Designing a minibinder for a bacterial DUF721 domain-containing protein

The target is a bacterial DUF721 domain-containing protein, with this sequence: MDKNKPKPIGEILNNVLKKVGVYENFKIQSNWEQIVGKEIASVTDPLLIESGTIEIRVKNTIWKRELDSMSDAIIKEINVFLGKKIVNKIVFKIGLRRRRT

The starting design is a 92-residue minibinder: MSEEEEEILYIEISPENYERILRIFERYERRYRRRDNRLSIKLLKALEEAFKEEFEKAGGKPTTYVFDVREYRGPSLEGLIELLRELSRVFQ

Predicted starting complex, target first:
Amino acid sequence: MDKNKPKPIGEILNNVLKKVGVYENFKIQSNWEQIVGKEIASVTDPLLIESGTIEIRVKNTIWKRELDSMSDAIIKEINVFLGKKIVNKIVFKIGLRRRRT
Amino acid sequence: MSEEEEEILYIEISPENYERILRIFERYERRYRRRDNRLSIKLLKALEEAFKEEFEKAGGKPTTYVFDVREYRGPSLEGLIELLRELSRVFQ
């Protein structure tokens, strides 16, 4: 190997960011209230998008049942915000809200 | 401000420093797990694997990477640039 010719990492970093879906996950997490509205955002958090599925934490079973019936609408709002069809399925998980920093 | 004057980072990965580099990745993973930041964990592990693959392609020989921090166009993920700076400070 050529030790005097450092390899640029920028392309590697960008490829990793794309593979992990960092840009899409970040946009959704940072703009969640804009995407789903204040009421839904107050009882949910987006967790992770992986392979077309987004995990969403929801406050309790009552809200989970209601939001399950709205899944297609929520998926549409997410993809409209992203400008491309990334999400095709939601998984709701009941849990406590976590701090975001 | 003087701590941010390094805009061009050089990261060397070698058999001699590999364990120290892994400990840095482990420290950041513990930080992200404490905050339940699963996206950053996935990024961290994907980055570690990408470096491992590159090191293996080089036959385990020392390999130096260069990164211009000004070229980063991604989101301000917790600690990513700081991680790269720490990796740049690891010497043989």

The site on the target runs from a loop, P6 to P8, across a largely hydrophobic helical surface bearing I9, I12, L13, V16, L17, V20, V22 and F26, to L48 on a strand. The binder's second strand forms backbone hydrogen bonds with target K7 and I9, while its second helix and the loop before its third helix lie against the helical surface. All structures and outcomes here come from a computer model's assessment of the interface, not from experiment. Each design is compared with the working design, the best so far, and its mutations are kept only if it improves on it.

What happens with L80D, in the binder's third helix? The design is predicted to bind worse. Leucine rests against target L13, whereas aspartate makes no lasting contact, and the salt bridge from binder E54 to target K7 also disappears. A short, charged side chain is probably a poor partner for the target's leucine.

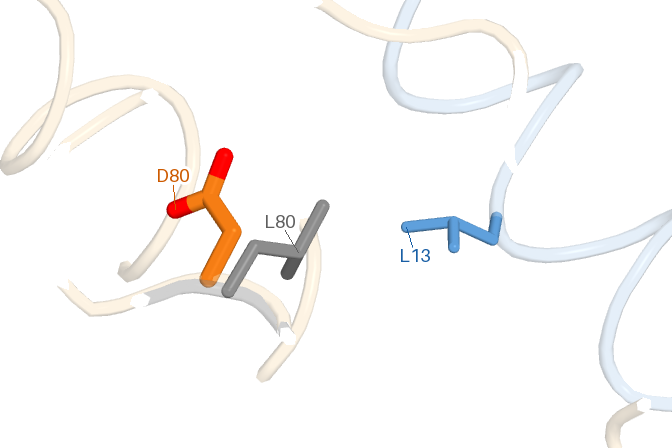
L80D beside target L13, with the old side chain in gray, the new one in orange and the target's residues in blue. Each close-up shows one of several predicted models, with close polar atoms joined by dashes; the description keeps to bonds found in a majority of the models.

How about L39T, in the second helix? Computed binding goes down sharply. Binder L39 lies against target V22, N25 and L48, and with threonine the model finds no reliable placement for the binder. There are no new contacts to interpret, but a shorter, more polar residue plausibly fails to span the target's helix and strand.

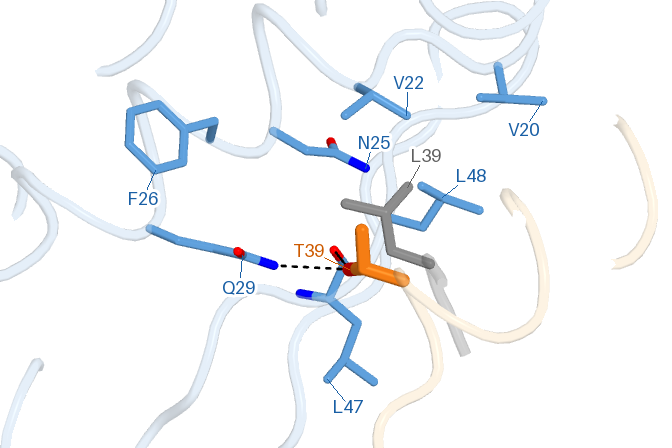
L39T among target V20, V22, N25, F26, Q29 and L48.

Further along that helix, what does A46I do? The predicted effect is strongly negative. Alanine only grazes target V16 and V20, and with isoleucine the arrangement of the complex becomes uncertain. The likely reading is that the helices approach too closely here to admit a bulky, branched side chain.

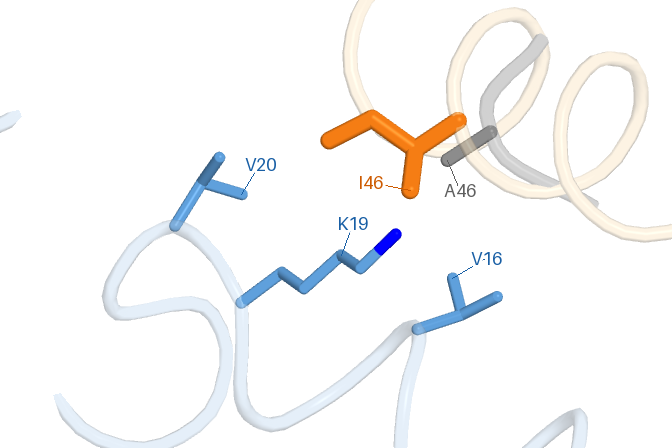
A46I near target V16, K19 and V20.

What follows from F67V, on the second strand? The modelled interaction gets weaker. Phenylalanine reaches both I9 and L13 of the target, but valine reaches only I9, and binder K42 loses its salt bridge to target E50. Being hydrophobic appears insufficient here without the ring's reach.

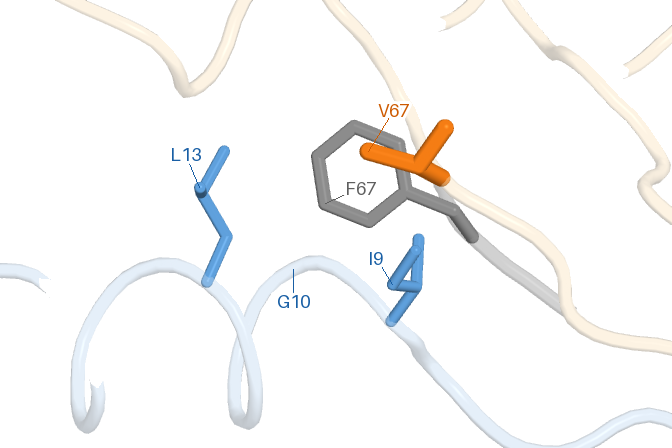
F67V with target I9, G10 and L13.

Back on the second helix, how does E54T fare? It is predicted to diminish binding. Glutamate forms a salt bridge with target K7 and leans on I12, while threonine scarcely meets either. The bridge from binder K42 to target E50 also goes. Threonine seems to lack the charge and length needed to engage the lysine.

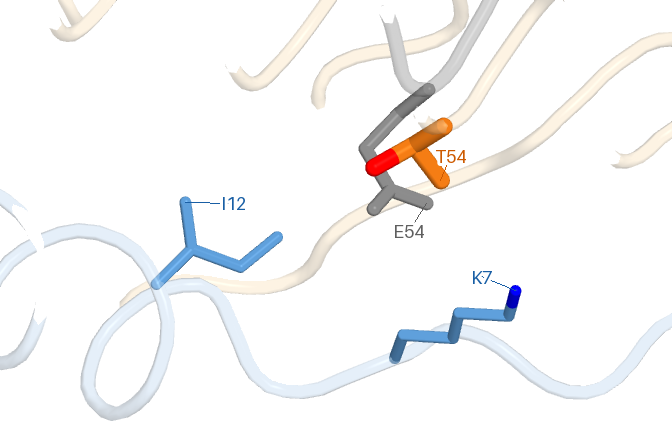
E54T beside target K7 and I12.

What if binder position 80 takes alanine, in L80A? Computed binding goes down. The contact with target L13 is lost, although binder L47 now touches that residue and binder K42 gains a hydrogen bond to the backbone of target V20. Since alanine and aspartate both fall short, the loss of leucine's hydrophobic bulk is a likelier explanation than charge alone.

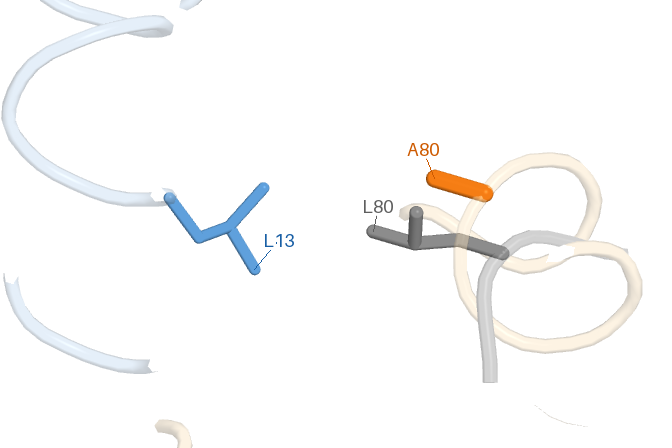
L80A beside target L13.

What does S76L do, in the loop before the third helix? It is predicted to boost binding, and this becomes the working design. Serine has no stable partner, but leucine settles against target V22, N25 and F26, and its backbone forms a hydrogen bond with Q29. Covering this partly hydrophobic patch plausibly explains the gain.

The binder also shifts on the target. Its L43 now meets target V20, its A46 meets V16, and its Y72 hydrogen bonds to the backbone of G10. In exchange, binder L39 leaves target N25, and binder R38 and K42 give up their salt bridges to target E55 and E50. One side chain can thus rearrange contacts well beyond its neighbours.

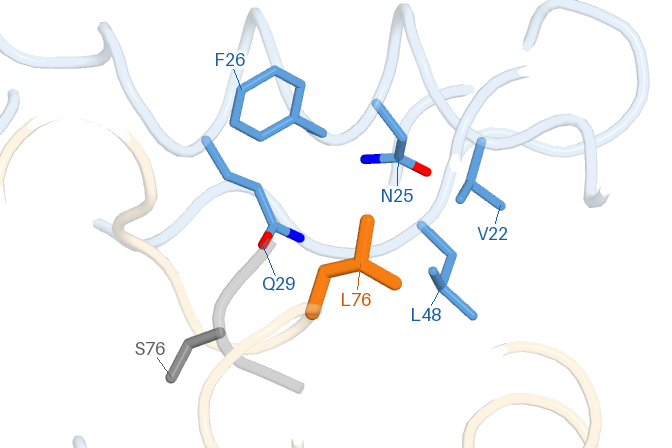
S76L with target V22, N25, F26, Q29 and L48, the old binder laid onto the new pose.

Earlier in the same loop, what comes of R70Y? Computed binding is about the same, so arginine stays. Neither side chain holds on to the target, which may be why the swap matters little. Elsewhere, binder Y72 gains contact with target G10, and the backbone of binder R73 loses a hydrogen bond to target S30.

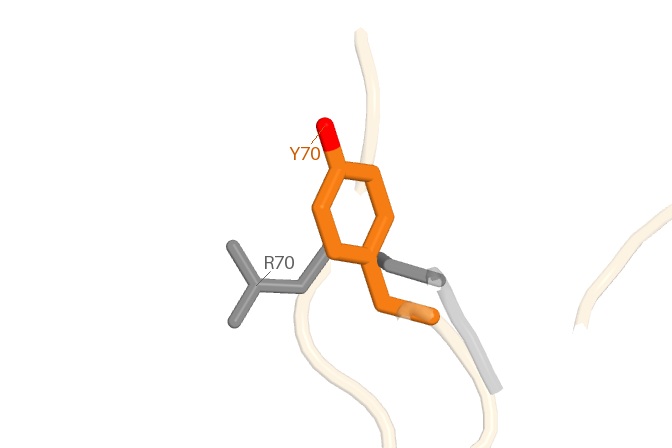
R70Y, with no target residue close enough to be drawn.

What about Y65N on the second strand together with L84V on the third helix? This design is predicted to bind far worse. Tyrosine lies across target K7, I9 and I12, whereas asparagine merely brushes K7 and I12. Valine gives up the faint contact of L84 with target I9. Binder Y10 also parts from target P6, and binder E54 from I12. More packing is lost at position 65, but the effects of the two mutations cannot be separated.

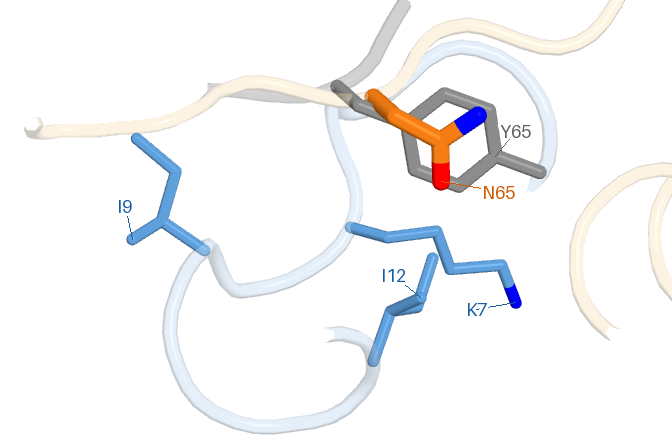
Y65N with target K7, I9 and I12.

How does L43M play out on the second helix? The predicted effect is neutral, and the mutation is not kept. Methionine touches target V20 just as leucine does, so a flexible hydrophobic residue of similar size seems to do the same job.

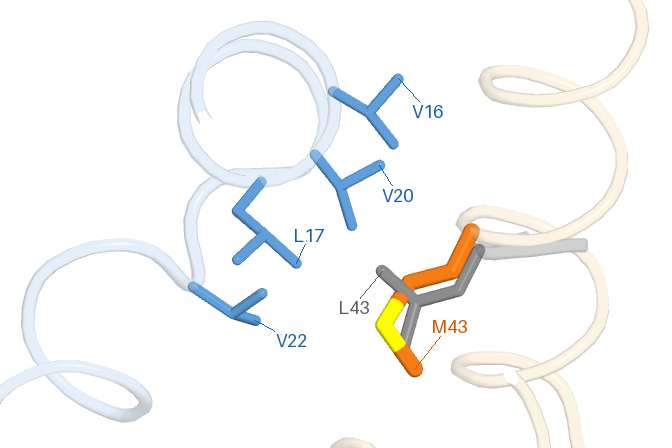
L43M among target V16, L17, V20 and V22.

And I11L, on the first strand? The modelled interaction hardly changes. Both isomers only skim target I9, so moving the branch point probably alters little that the target can feel. The working design keeps isoleucine.

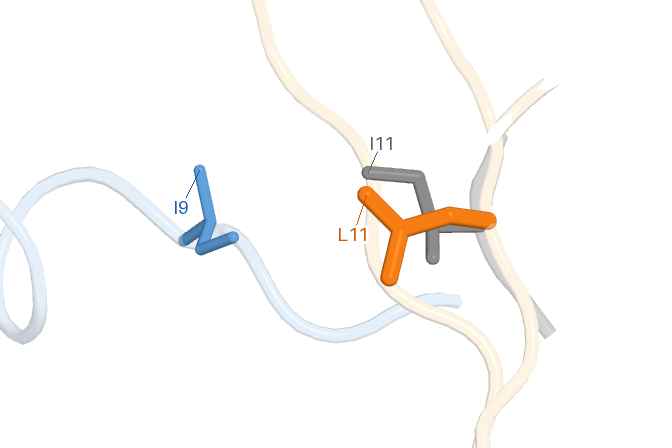
I11L near target I9.

What if binder position 43 takes isoleucine, in L43I? Computed binding holds level, and leucine stays. The contact with target V20 persists, and binder L80 picks up contact with target L13. With leucine, methionine and isoleucine faring alike, this position appears tolerant of shape among medium-sized hydrophobic residues.

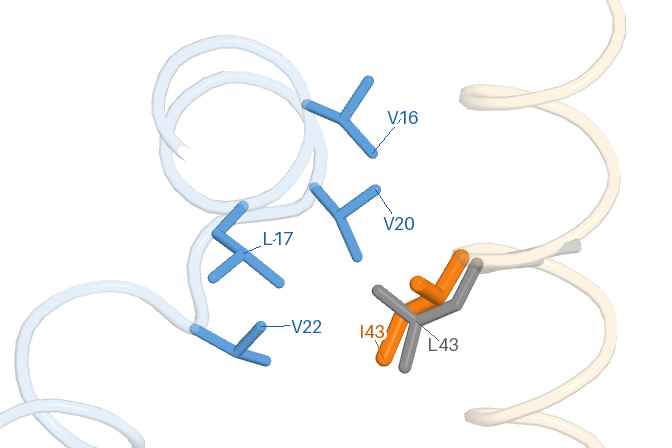
L43I among target V16, L17, V20 and V22.

What happens when F67T on the second strand joins Y72F in the following loop? The modelled interaction gets weaker. Threonine keeps target I9 but loses L13, as valine did. Phenylalanine at 72 lies against target G10, L13 and F26, but lacks tyrosine's hydroxyl and its hydrogen bonds to N14 and the G10 backbone. Binder L84 gains contact with target L13. The result fits the earlier cost of shrinking F67, though either mutation could contribute.

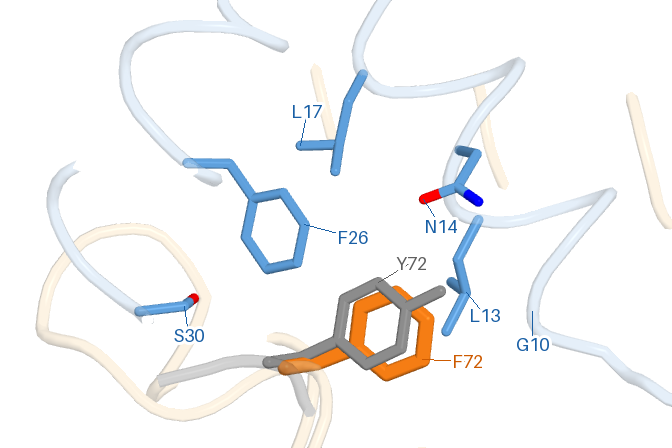
Y72F with target G10, L13, N14, L17 and F26.

How about E29I, in the first helix, paired with Y72W? The design is predicted to bind about as well, and neither mutation is kept. Binder position 29 stays off the target either way. Tryptophan gives up tyrosine's hydrogen bonds and covers target G10, L13, L17 and F26, perhaps an even trade of polar contacts for hydrophobic ones. Binder L80 and L84 gain contact with target L13 and I9, respectively, while binder R73 loses its bond to target S30 and binder P75 leaves Q29.

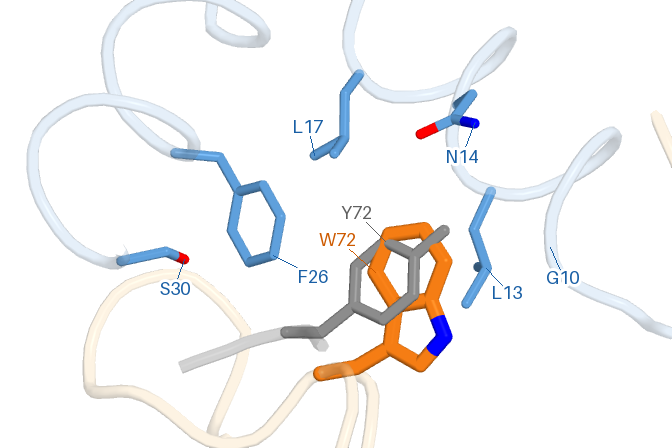
Y72W with target G10, L13, N14, L17 and F26.

And if Y72W comes with G74V, its neighbour in the loop? Computed binding goes up, and both mutations join S76L in the working design. Tryptophan again covers target G10, L13, L17 and F26. Where glycine hardly reaches target Q29, valine sits against F26, Q29 and S30. Binder F51, V66 and L76 add contacts with target I12, P8 and Q29, respectively, though the bond from binder R73 to S30 goes. The pair plausibly helps by enclosing target F26 more fully. G74V is not tested alone, so the credit belongs to the combination.

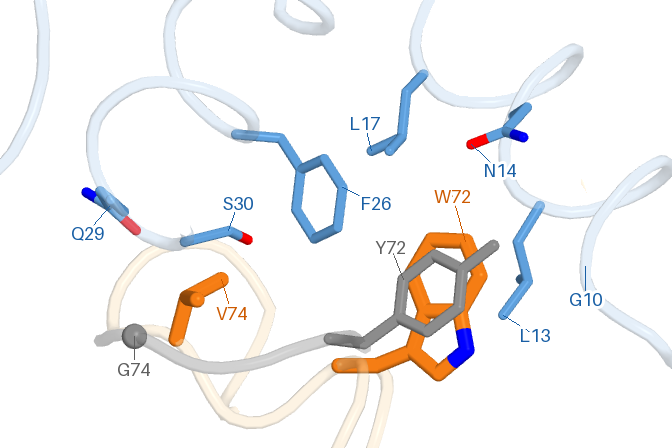
Y72W and G74V with target G10, L13, L17, F26, Q29 and S30.

What does T64G do to the second strand? The predicted effect is negative. Glycine preserves the backbone hydrogen bond with target K7 but has no side chain to rest on P6. Contacts also lapse between binder T63 and target K7, binder Y65 and target I9, and binder L76 and target Q29. Glycine's flexibility may loosen the strand in addition to removing its packing.

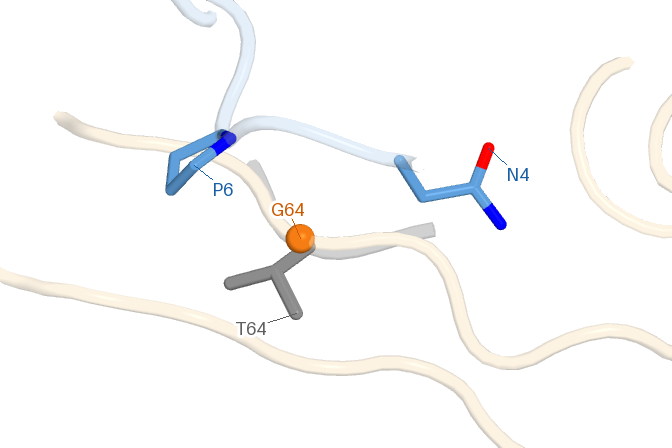
T64G near target N4 and P6.

What comes of L47M on the second helix, combined with the reversal W72Y? Predicted binding is essentially unchanged, so the working design stands. Methionine meets target I9 where leucine meets V16. Tyrosine gives up target L17 but restores the hydrogen bonds to N14 and the G10 backbone. Binder K42, F51 and Y65 lose contact with target V20, I12 and I9, respectively. In this setting, either aromatic residue seems serviceable at 72.

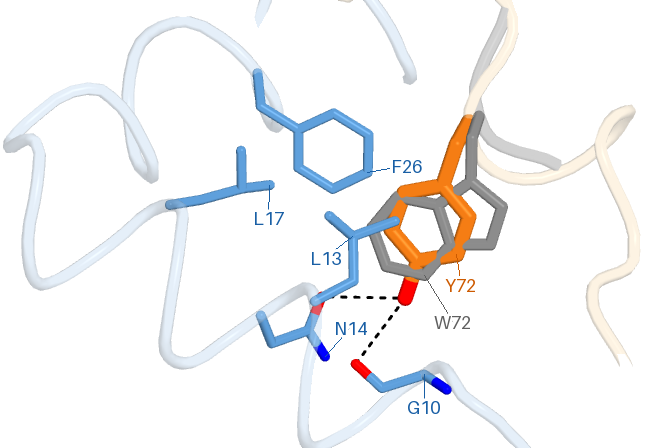
W72Y with target G10, L13, N14, L17 and F26.

Next door in the loop, how does E71D fare? The modelled interaction stays much the same, and glutamate remains. Either acid makes only glancing contact with target F26, so shortening it probably matters little, although binder F51 slips away from target I12.

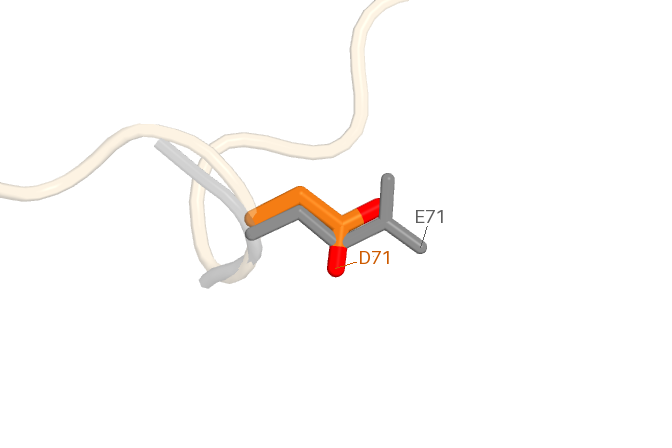
E71D, with no target residue near enough to be drawn.

What about F51V on the second helix with V66R on the second strand? Computed binding shows no clear change, and neither is kept. Valine at 51 loses phenylalanine's contacts with target I9 and I12. Arginine at 66 loses the packing against target P6 and P8 but retains the backbone hydrogen bonds to K7 and I9. Binder E54 loses its salt bridge and binder L76 its packing against target Q29, while binder L84 gains target L13. The contacts do not explain why these losses cost so little.

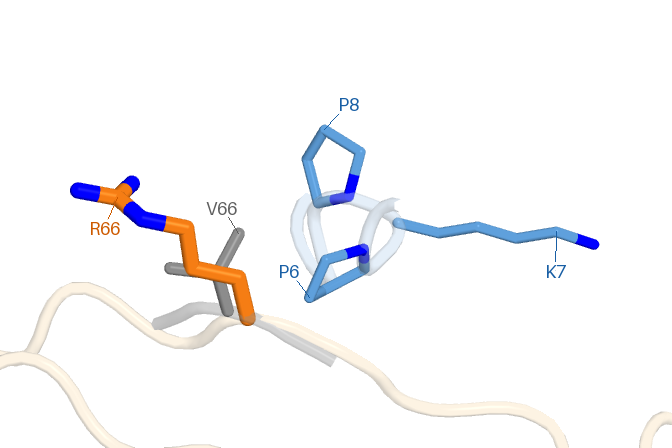
V66R with target P6, K7 and P8.

The best design overall carries S76L, Y72W and G74V, and is predicted to bind far better than the start, with a confidently modelled interface. Its sequence is: MSEEEEEILYIEISPENYERILRIFERYERRYRRRDNRLSIKLLKALEEAFKEEFEKAGGKPTTYVFDVREWRVPLLEGLIELLRELSRVFQ

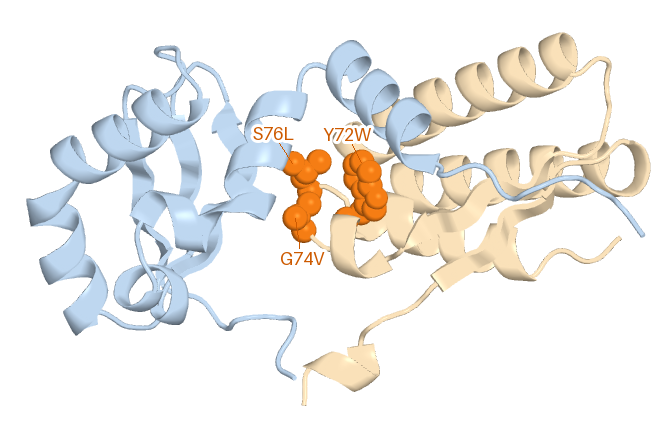
The final complex, with the target in pale blue, the binder in pale orange and the side chains that differ from the start as orange spheres.

So what does this target want from a binder? The predictions favor hydrophobic coverage around target F26, supplied by a binder loop with leucine at 76 and with valine at 74 alongside a large aromatic residue, tryptophan or perhaps equally tyrosine, at 72. They also favor a strand that pairs with the backbone of target K7 and I9 through binder positions 64 and 66, with threonine at 64 against target P6, phenylalanine at 67 spanning I9 and L13, and probably tyrosine at 65. On the binder's helices, they favor leucine at 39 and 80, a medium-sized hydrophobic residue at 43, a small one at 46, and glutamate at 54 facing target K7.

The predictions argue against bulk at binder position 46, glycine at 64, and shorter side chains at 39, 54, 67 and 80, as well as against shrinking 65 and 84 together. The swaps tried at the fringe, at binder positions 11, 70 and 71, leave computed binding about where it is.